# Tuning a nanobody against dual specificity protein phosphatase 23

The starting design was a 120-residue nanobody directed at dual specificity protein phosphatase 23 from Heteroscleromorpha sponges. All structures were computer predictions, and each effect was calculated from the modelled interface rather than measured.

Target sequence: MAFSRRSFSSRFSWFIEGKLAGMPWPEGDAVQFLADQGIRVLVNLTTEPASYQKVAESLGIRCITEDIPDFCPPSMEQIQKIMDLIDKSEGPVGIHCAMGCGRTGTILACYLVASEGYTADDAIVETRKRRKGSIETRRQEQAVKDYEESLKKGRQ

Starting nanobody: QVQLQESGGGLVQAGGSLRLSCAASGSISSFNVVDWDRQAPGKQRELVATITSSDHTDYADSVKGRFTISRDNAKNTVYLQMNSLKPEDTAVYYCNAGRKGRDGRIEYYWGQGTQVTVSS

Predicted complex (target, then binder):
Amino acid sequence: MAFSRRSFSSRFSWFIEGKLAGMPWPEGDAVQFLADQGIRVLVNLTTEPASYQKVAESLGIRCITEDIPDFCPPSMEQIQKIMDLIDKSEGPVGIHCAMGCGRTGTILACYLVASEGYTADDAIVETRKRRKGSIETRRQEQAVKDYEESLKKGRQ
Amino acid sequence: QVQLQESGGGLVQAGGSLRLSCAASGSISSFNVVDWDRQAPGKQRELVATITSSDHTDYADSVKGRFTISRDNAKNTVYLQMNSLKPEDTAVYYCNAGRKGRDGRIEYYWGQGTQVTVSS
């Protein structure tokens, strides 16, 4: 399937300006677009191998896979790993799945909970406001809620 | 318009088993997810189990290891096998099926519910 720069760029967005972005699967020239946007780390949430990996690495983009089956939530361990990655990254992080909605939105909402003081409910609403169609299934919503609960129980 | 009909509920003693069925009037394979929920008197509705169009399953912690969701596309039916039932599993169980709407969110269709009562 051929990439259109306009199609990809219209579905790419900074979730946290200059730090964290959401997007669909980057095909064709999309990886060059990501490099131009300053993305330094790209997290693949799909179960498909990152076909773009060699090109992205040649442009200085580190590629990471944390595969999640379509319509499923990330595991608690995956959420924790990705949050730590975003926190420790020296450059902007991009998160993608196939369409940049369900799985991507779930991770982005978890970031609001972990790093910006949102409740899970408010994070879900805000993520959907910033990226229309985010967080597709009720198990994905529940994962954000469970993550918030885990942070509460991990505090003294 | 898709219609969902639950069956298989009833009265069972603790430690027993029941299998709930959710039959769809249309093609069950057209849905991205099918869920089972339950609601006990005076409690909030709880998402119990999920199966996706690719047959990936997920469960609430309260039922993990005891309940199994499965799908039979040829029969247009989703099942919830409930083993090692406890009195706290007493609830109305609802089947619901979701598919992607125009805004990219999953739109859900609900059944009428079936009562499960677990006596000690």

Numbering runs sequentially along each chain, not by an antibody scheme.

The nanobody sat over two helical arginines of the target and the nearby loops. Its D35 and D37 formed salt bridges with target R138, and D58 paired with target R139. In CDR3, K100 bridged to target E136, while N32 and V33 of CDR1 rested against target F71. Each mutant was compared with the template, meaning the best design up to that point.

## 1. T50R and I106R

T50 in CDR2 lay against target R139, and I106 in CDR3 against target F71 and E136. Two arginines in their place were predicted to weaken binding. The nanobody adopted another pose, with R50 bridging to target E148, close to K152, and R106 near target V113, G117 and L151. Added positive charge may have suited the original arginine-rich site poorly.

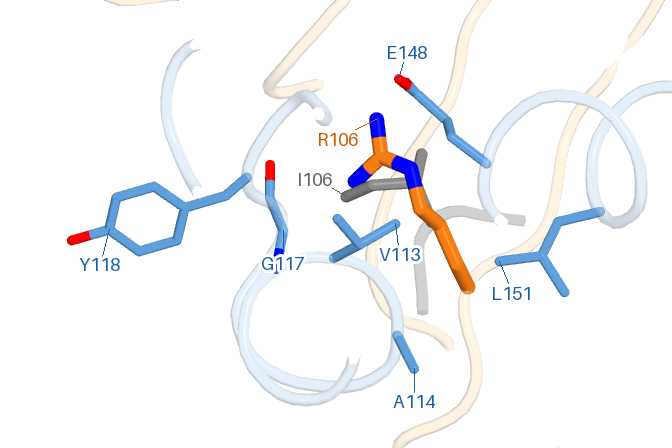
I106R near target V113, G117 and L151, with the old binder overlaid on the new pose (old side chain gray, new orange, target residues blue). Only one of the repeated predictions is pictured each time, with dashes for its possible hydrogen bonds; the description keeps to bonds found in a majority of the models.

## 2. N32F, D35Q and Y59F

In CDR1, N32 touched target F71 and D35 paired with target R138, while Y59 in CDR2 grazed target R139. The mutant was predicted to bind far more weakly. It could not be docked reliably, so its contacts offered no explanation.

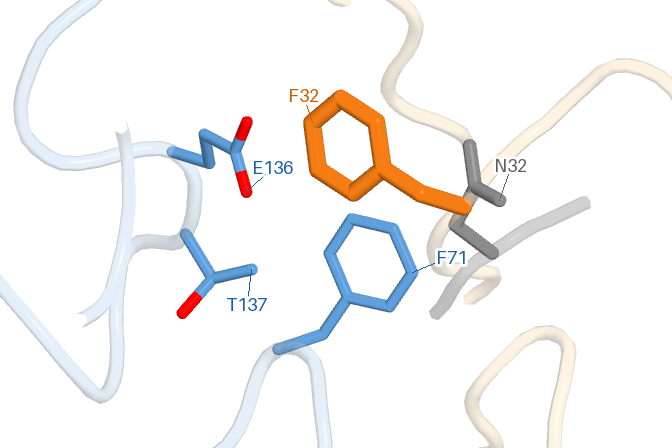
N32F with target F71, E136 and T137.

## 3. Y108E

Y108 in CDR3 leaned on target R138 and hydrogen-bonded to its backbone. Glutamate here was predicted to strengthen binding, and the mutant became the template. E108 only brushed that arginine, but the nanobody's N96 now packed against it, and K100 and G104 reached target G133 and R128. Negative charge near R138 may have helped even without a salt bridge.

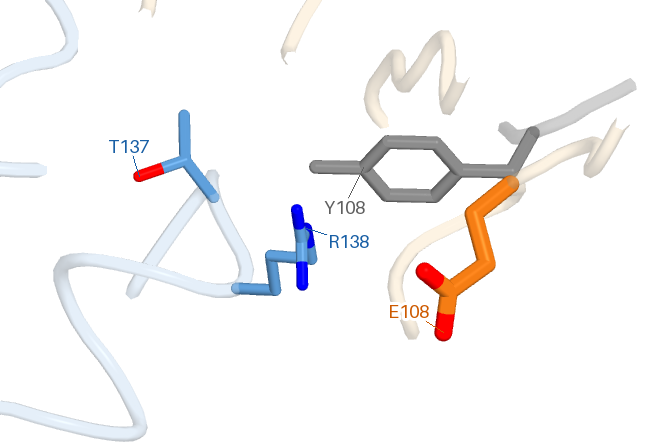
Y108E beside target T137 and R138.

## 4. I28L and S54G

Neither I28 in CDR1 nor S54 in CDR2 touched the target consistently. Together the mutations strengthened predicted binding, and both joined the template. The new residues made no lasting contact either, and the nanobody's V33 and G104 let go of target F71 and R128. The contacts left the gain unexplained.

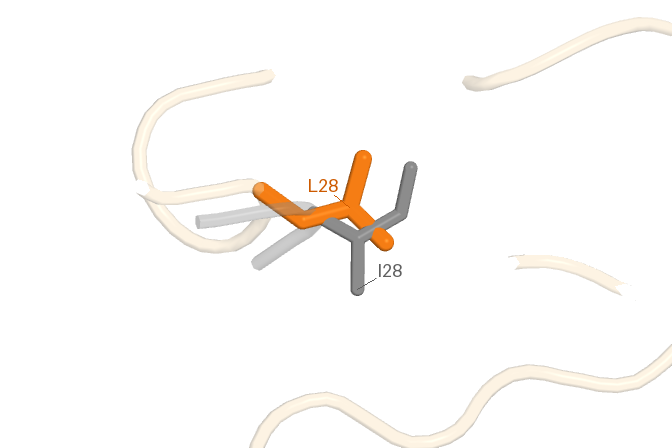
I28L, with no target residue close enough to draw.

## 5. H56V and E108K

H56 in CDR2 rested on target P69 and C72, and E108 lay at the edge of target R138. Predicted binding weakened sharply. V56 kept both contacts, but K108 brought a positive charge against the arginine, making repulsion the likely cause.

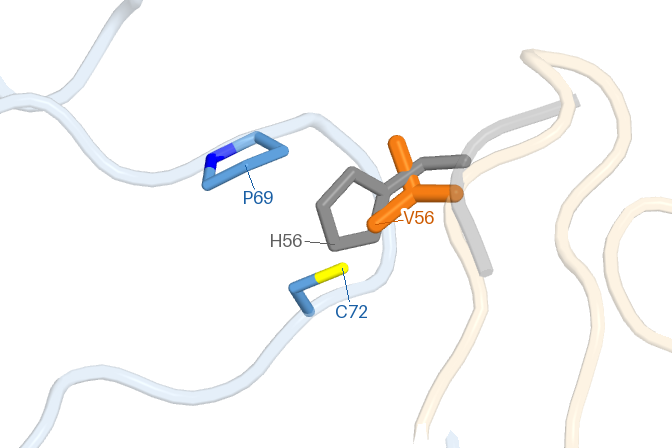
H56V against target P69 and C72.

## 6. K100V, R105P and I106V

Within CDR3, K100 touched target G133 and bridged to E136, R105 skimmed target R128, and I106 covered target E136, T137 and E141. This set was predicted to weaken binding greatly. P105 stayed peripheral, V100 lost the salt bridge and target G133, and V106 fell short of target E141. The shorter side chains probably gave up useful contact.

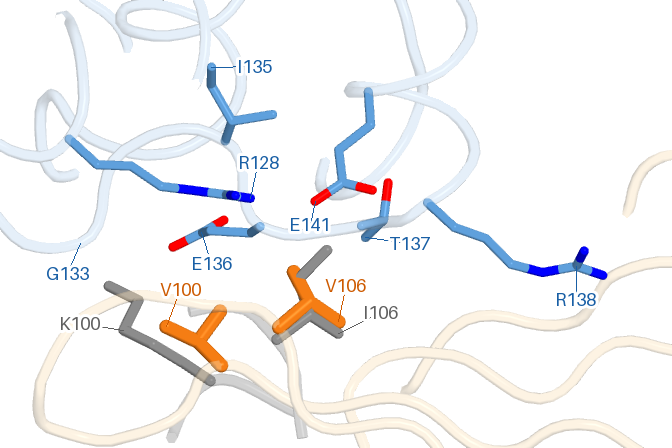
K100V and I106V near target G133, E136, T137 and E141.

## 7. D58G, K100Y and I106L

D58 and K100 formed salt bridges with target R139 and E136, and I106 sat on target E136, T137 and E141. Much weaker binding was predicted. No dependable pose emerged, perhaps because two charge pairs were removed at once.

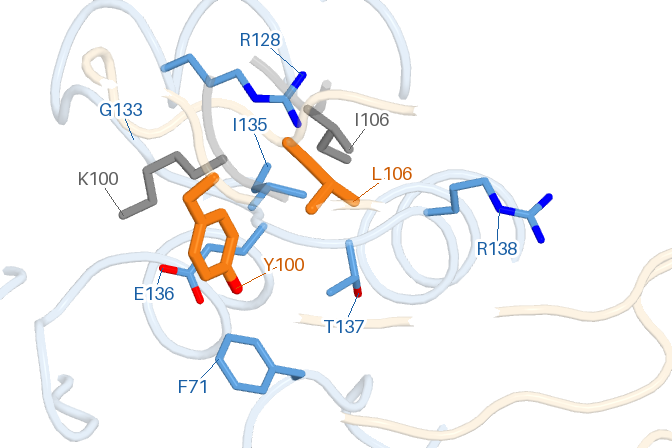
K100Y and I106L overlaid on the template's pose, near target G133, E136 and T137.

## 8. K100R

This mutation kept the positive charge of the lysine that contacted target G133 and E136. It was predicted to weaken binding severely. R100 merely grazed target C101, G133 and E136 and formed no salt bridge, suggesting that lysine's shape mattered as well as its charge.

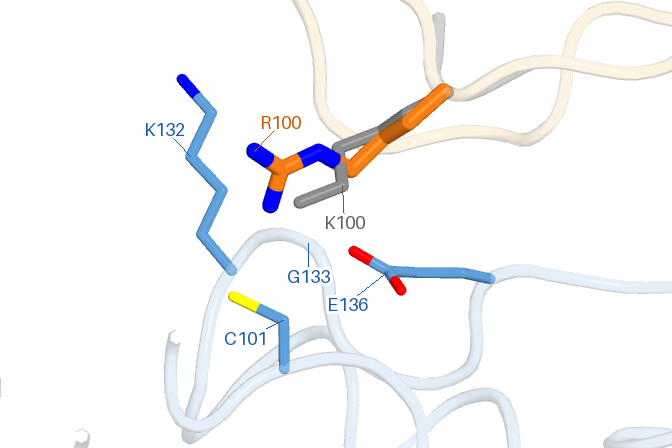
K100R near target C101, G133 and E136.

## 9. H56V

The histidine on target P69 and C72 was now replaced alone. Predicted binding was essentially unchanged, and the template was kept. Valine covered the same nonpolar pair, which pointed to E108K as the main liability in mutant 5.

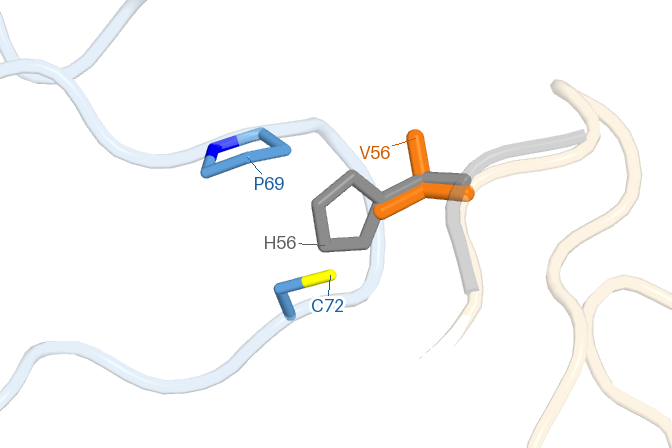
H56V beside target P69 and C72.

## 10. V33L, H56M and I106Q

V33 touched target T137, H56 met target P69 and C72, and I106 lay on target E136, T137 and E141. The combination was predicted to weaken binding heavily. Without a trustworthy pose, no single mutation could be blamed.

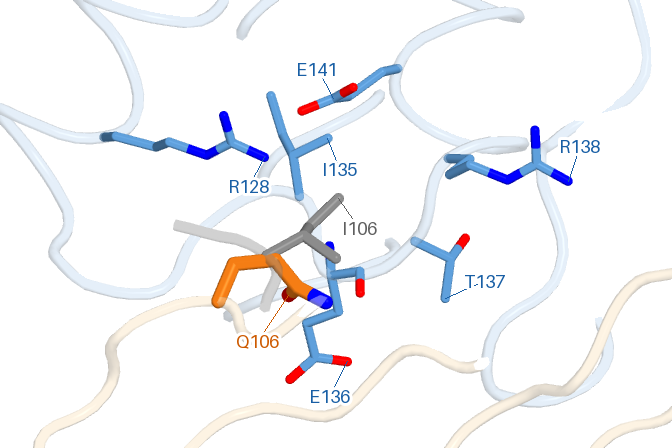
I106Q overlaid on the template's pose, near target E136, T137 and E141.

## 11. D58Y and G104H

D58 paired with target R139, while G104 in CDR3 hovered near target R128, G133 and S134. A large loss of binding was predicted. Y58 packed against target C72, P73 and R139 without a salt bridge, and H104 skimmed target M99, C101 and E136. The nanobody's K100 lost its packing on target G133 and E136, so a disturbed CDR3 may have contributed.

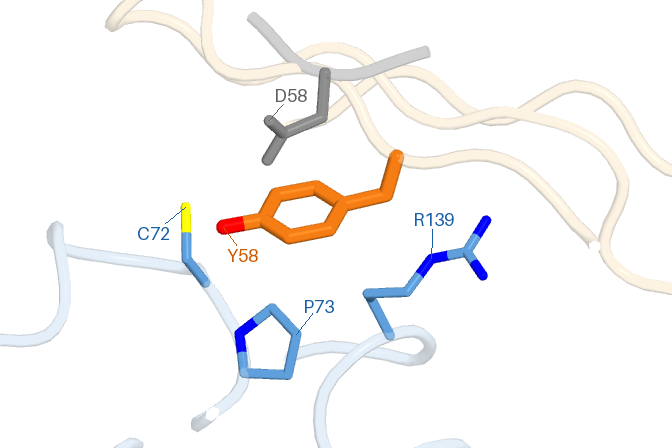
D58Y with target C72, P73 and R139.

## 12. K100H

Histidine replaced the lysine that touched target G133 and bridged to E136. The change was predicted to weaken binding. H100 hydrogen-bonded to the backbone of target G133, but, being shorter and usually neutral, apparently could not make up for the lost charge pair.

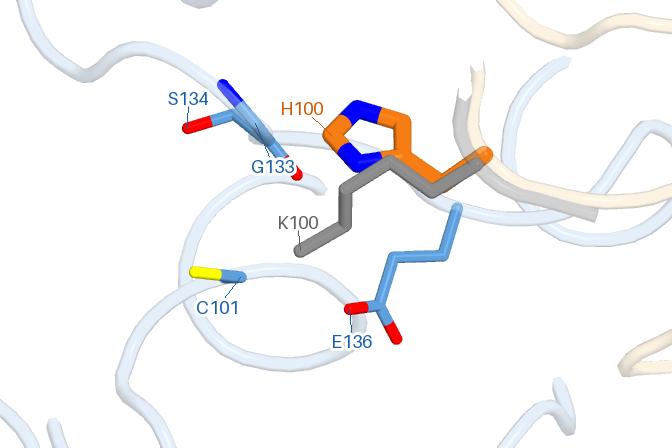
K100H near target G133, S134 and E136.

## 13. D58W and I106N

D58 held target R139 by a salt bridge, and I106 packed against target E136, T137 and E141. Binding was predicted to stay about level, so neither mutation was adopted. W58 lay against the arginine, N106 hydrogen-bonded to the backbone of target S134 and I135, and the nanobody's D103 and R105 reached target K132. These gains may have offset the missing bridge.

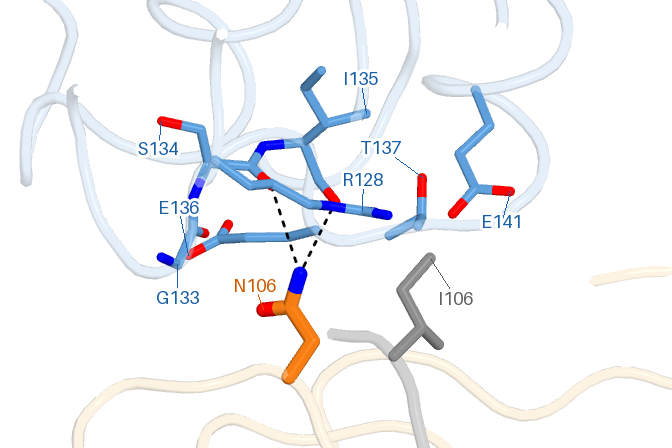
I106N near target G133, S134 and I135.

## 14. T50D

T50 rested against target R139. Aspartate there was predicted to weaken binding drastically. Yet D50 formed a salt bridge with that arginine and E108 gained one with target R138, although D35 lost its packing there. The contacts did not explain the loss; burying another acid may have cost more than the pairing returned.

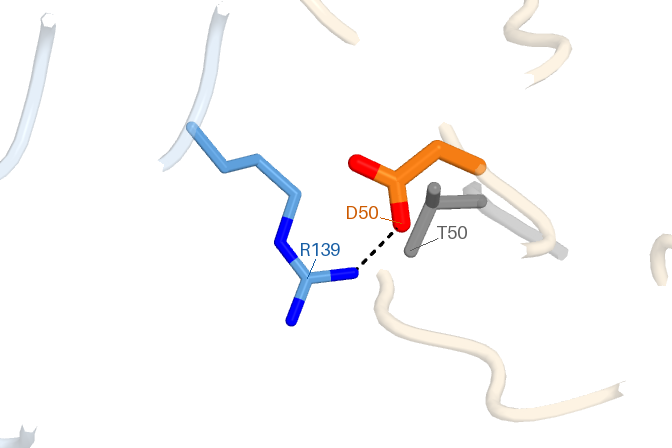
T50D beside target R139.

## 15. D35S, G98E and E107V

D35 bridged to target R138, while G98 and E107 in CDR3 had no stable contacts. The three mutations were predicted to strengthen binding and entered the template. S35 scarcely met the arginine, but E98 bridged to it, hydrogen-bonded to its backbone and touched target T137. V107 stayed clear. E108 also bridged to target R138, and T50 hydrogen-bonded to target R139. Moving an acid from position 35 to 98 plausibly served R138 better, though no mutation was tested alone.

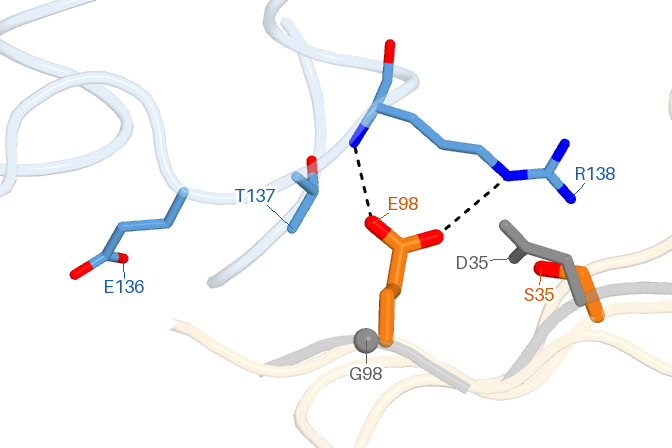
G98E and D35S near target E136, T137 and R138.

## 16. V33L, H56Y and E108Y

V33 touched target T137, H56 covered target P69 and C72, and E108 paired with target R138. Predicted binding fell steeply. L33 extended to target R139 and Y56 kept the histidine's partners, but Y108 could only pack against R138. The lost bridge probably contributed, as may the nanobody's loosened L47, T50 and W110 contacts with the two arginines.

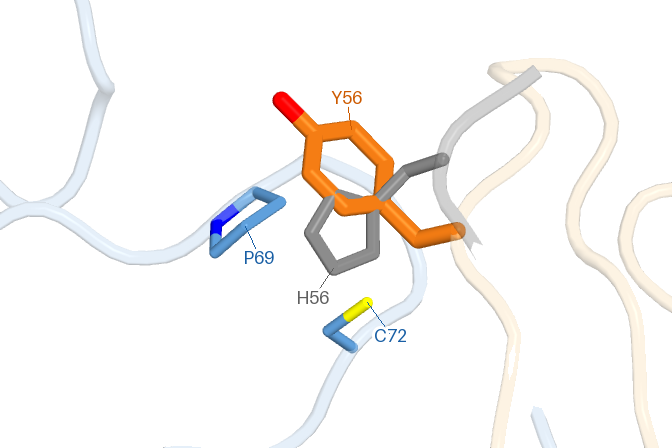
H56Y against target P69 and C72.

## 17. S35T, H56F and K100A

S35 brushed target R138, H56 lay on target P69 and C72, and K100 hydrogen-bonded to target G133 and bridged to E136. These mutations were predicted to make binding far weaker. T35 gained a hydrogen bond to the arginine and F56 kept both contacts, but A100 no longer reached the target. Losing the lysine was the likeliest cause.

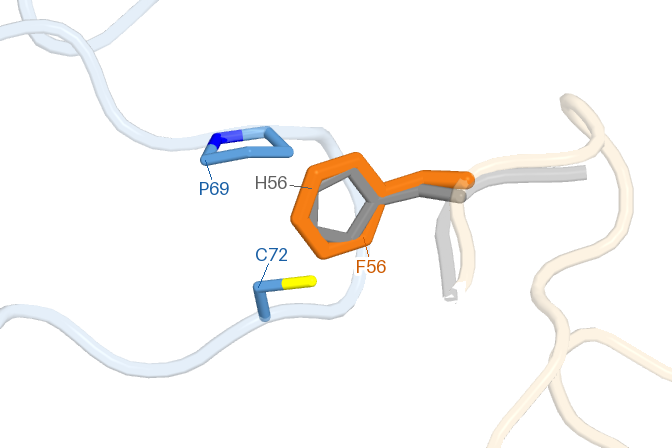
H56F against target P69 and C72.

## What the target wants

The best design was mutant 15, carrying I28L, D35S, S54G, G98E, E107V and Y108E. Its interface was modelled confidently, and it was predicted to bind far more strongly than the start.

Final nanobody: QVQLQESGGGLVQAGGSLRLSCAASGSLSSFNVVSWDRQAPGKQRELVATITSGDHTDYADSVKGRFTISRDNAKNTVYLQMNSLKPEDTAVYYCNAERKGRDGRIVEYWGQGTQVTVSS

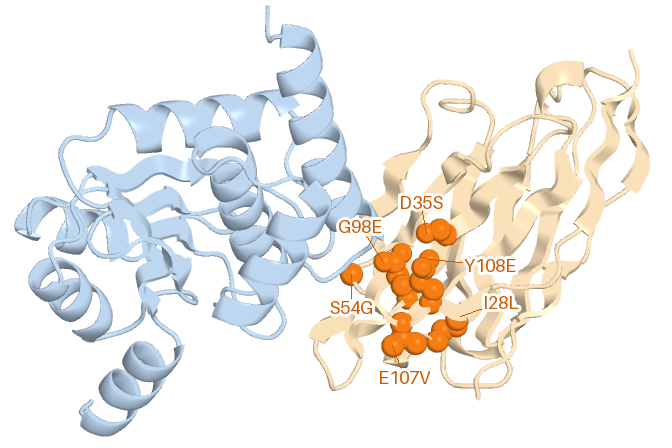
The final complex, with the target pale blue, the nanobody pale orange and side chains that differ from the start as orange spheres.

The predictions favored well-placed acids around target R138, supplied by D37, E98 and E108, with N96 and W110 packing alongside. Target R139 was served by neutral L47 and T50 and acidic D58, whose replacement broke even only as tryptophan together with I106N. At target G133 and E136, lysine was preferred at position 100, and every mutant that replaced it fared worse.

The surrounding contacts came from N32 and T52 on target F71, V33 and I106 on target T137, and H56 on target P69 and C72, where valine did about as well. The predictions argued against either charge at position 50, positive charge near target R138, and assuming that an extra salt bridge or a conservative swap would help.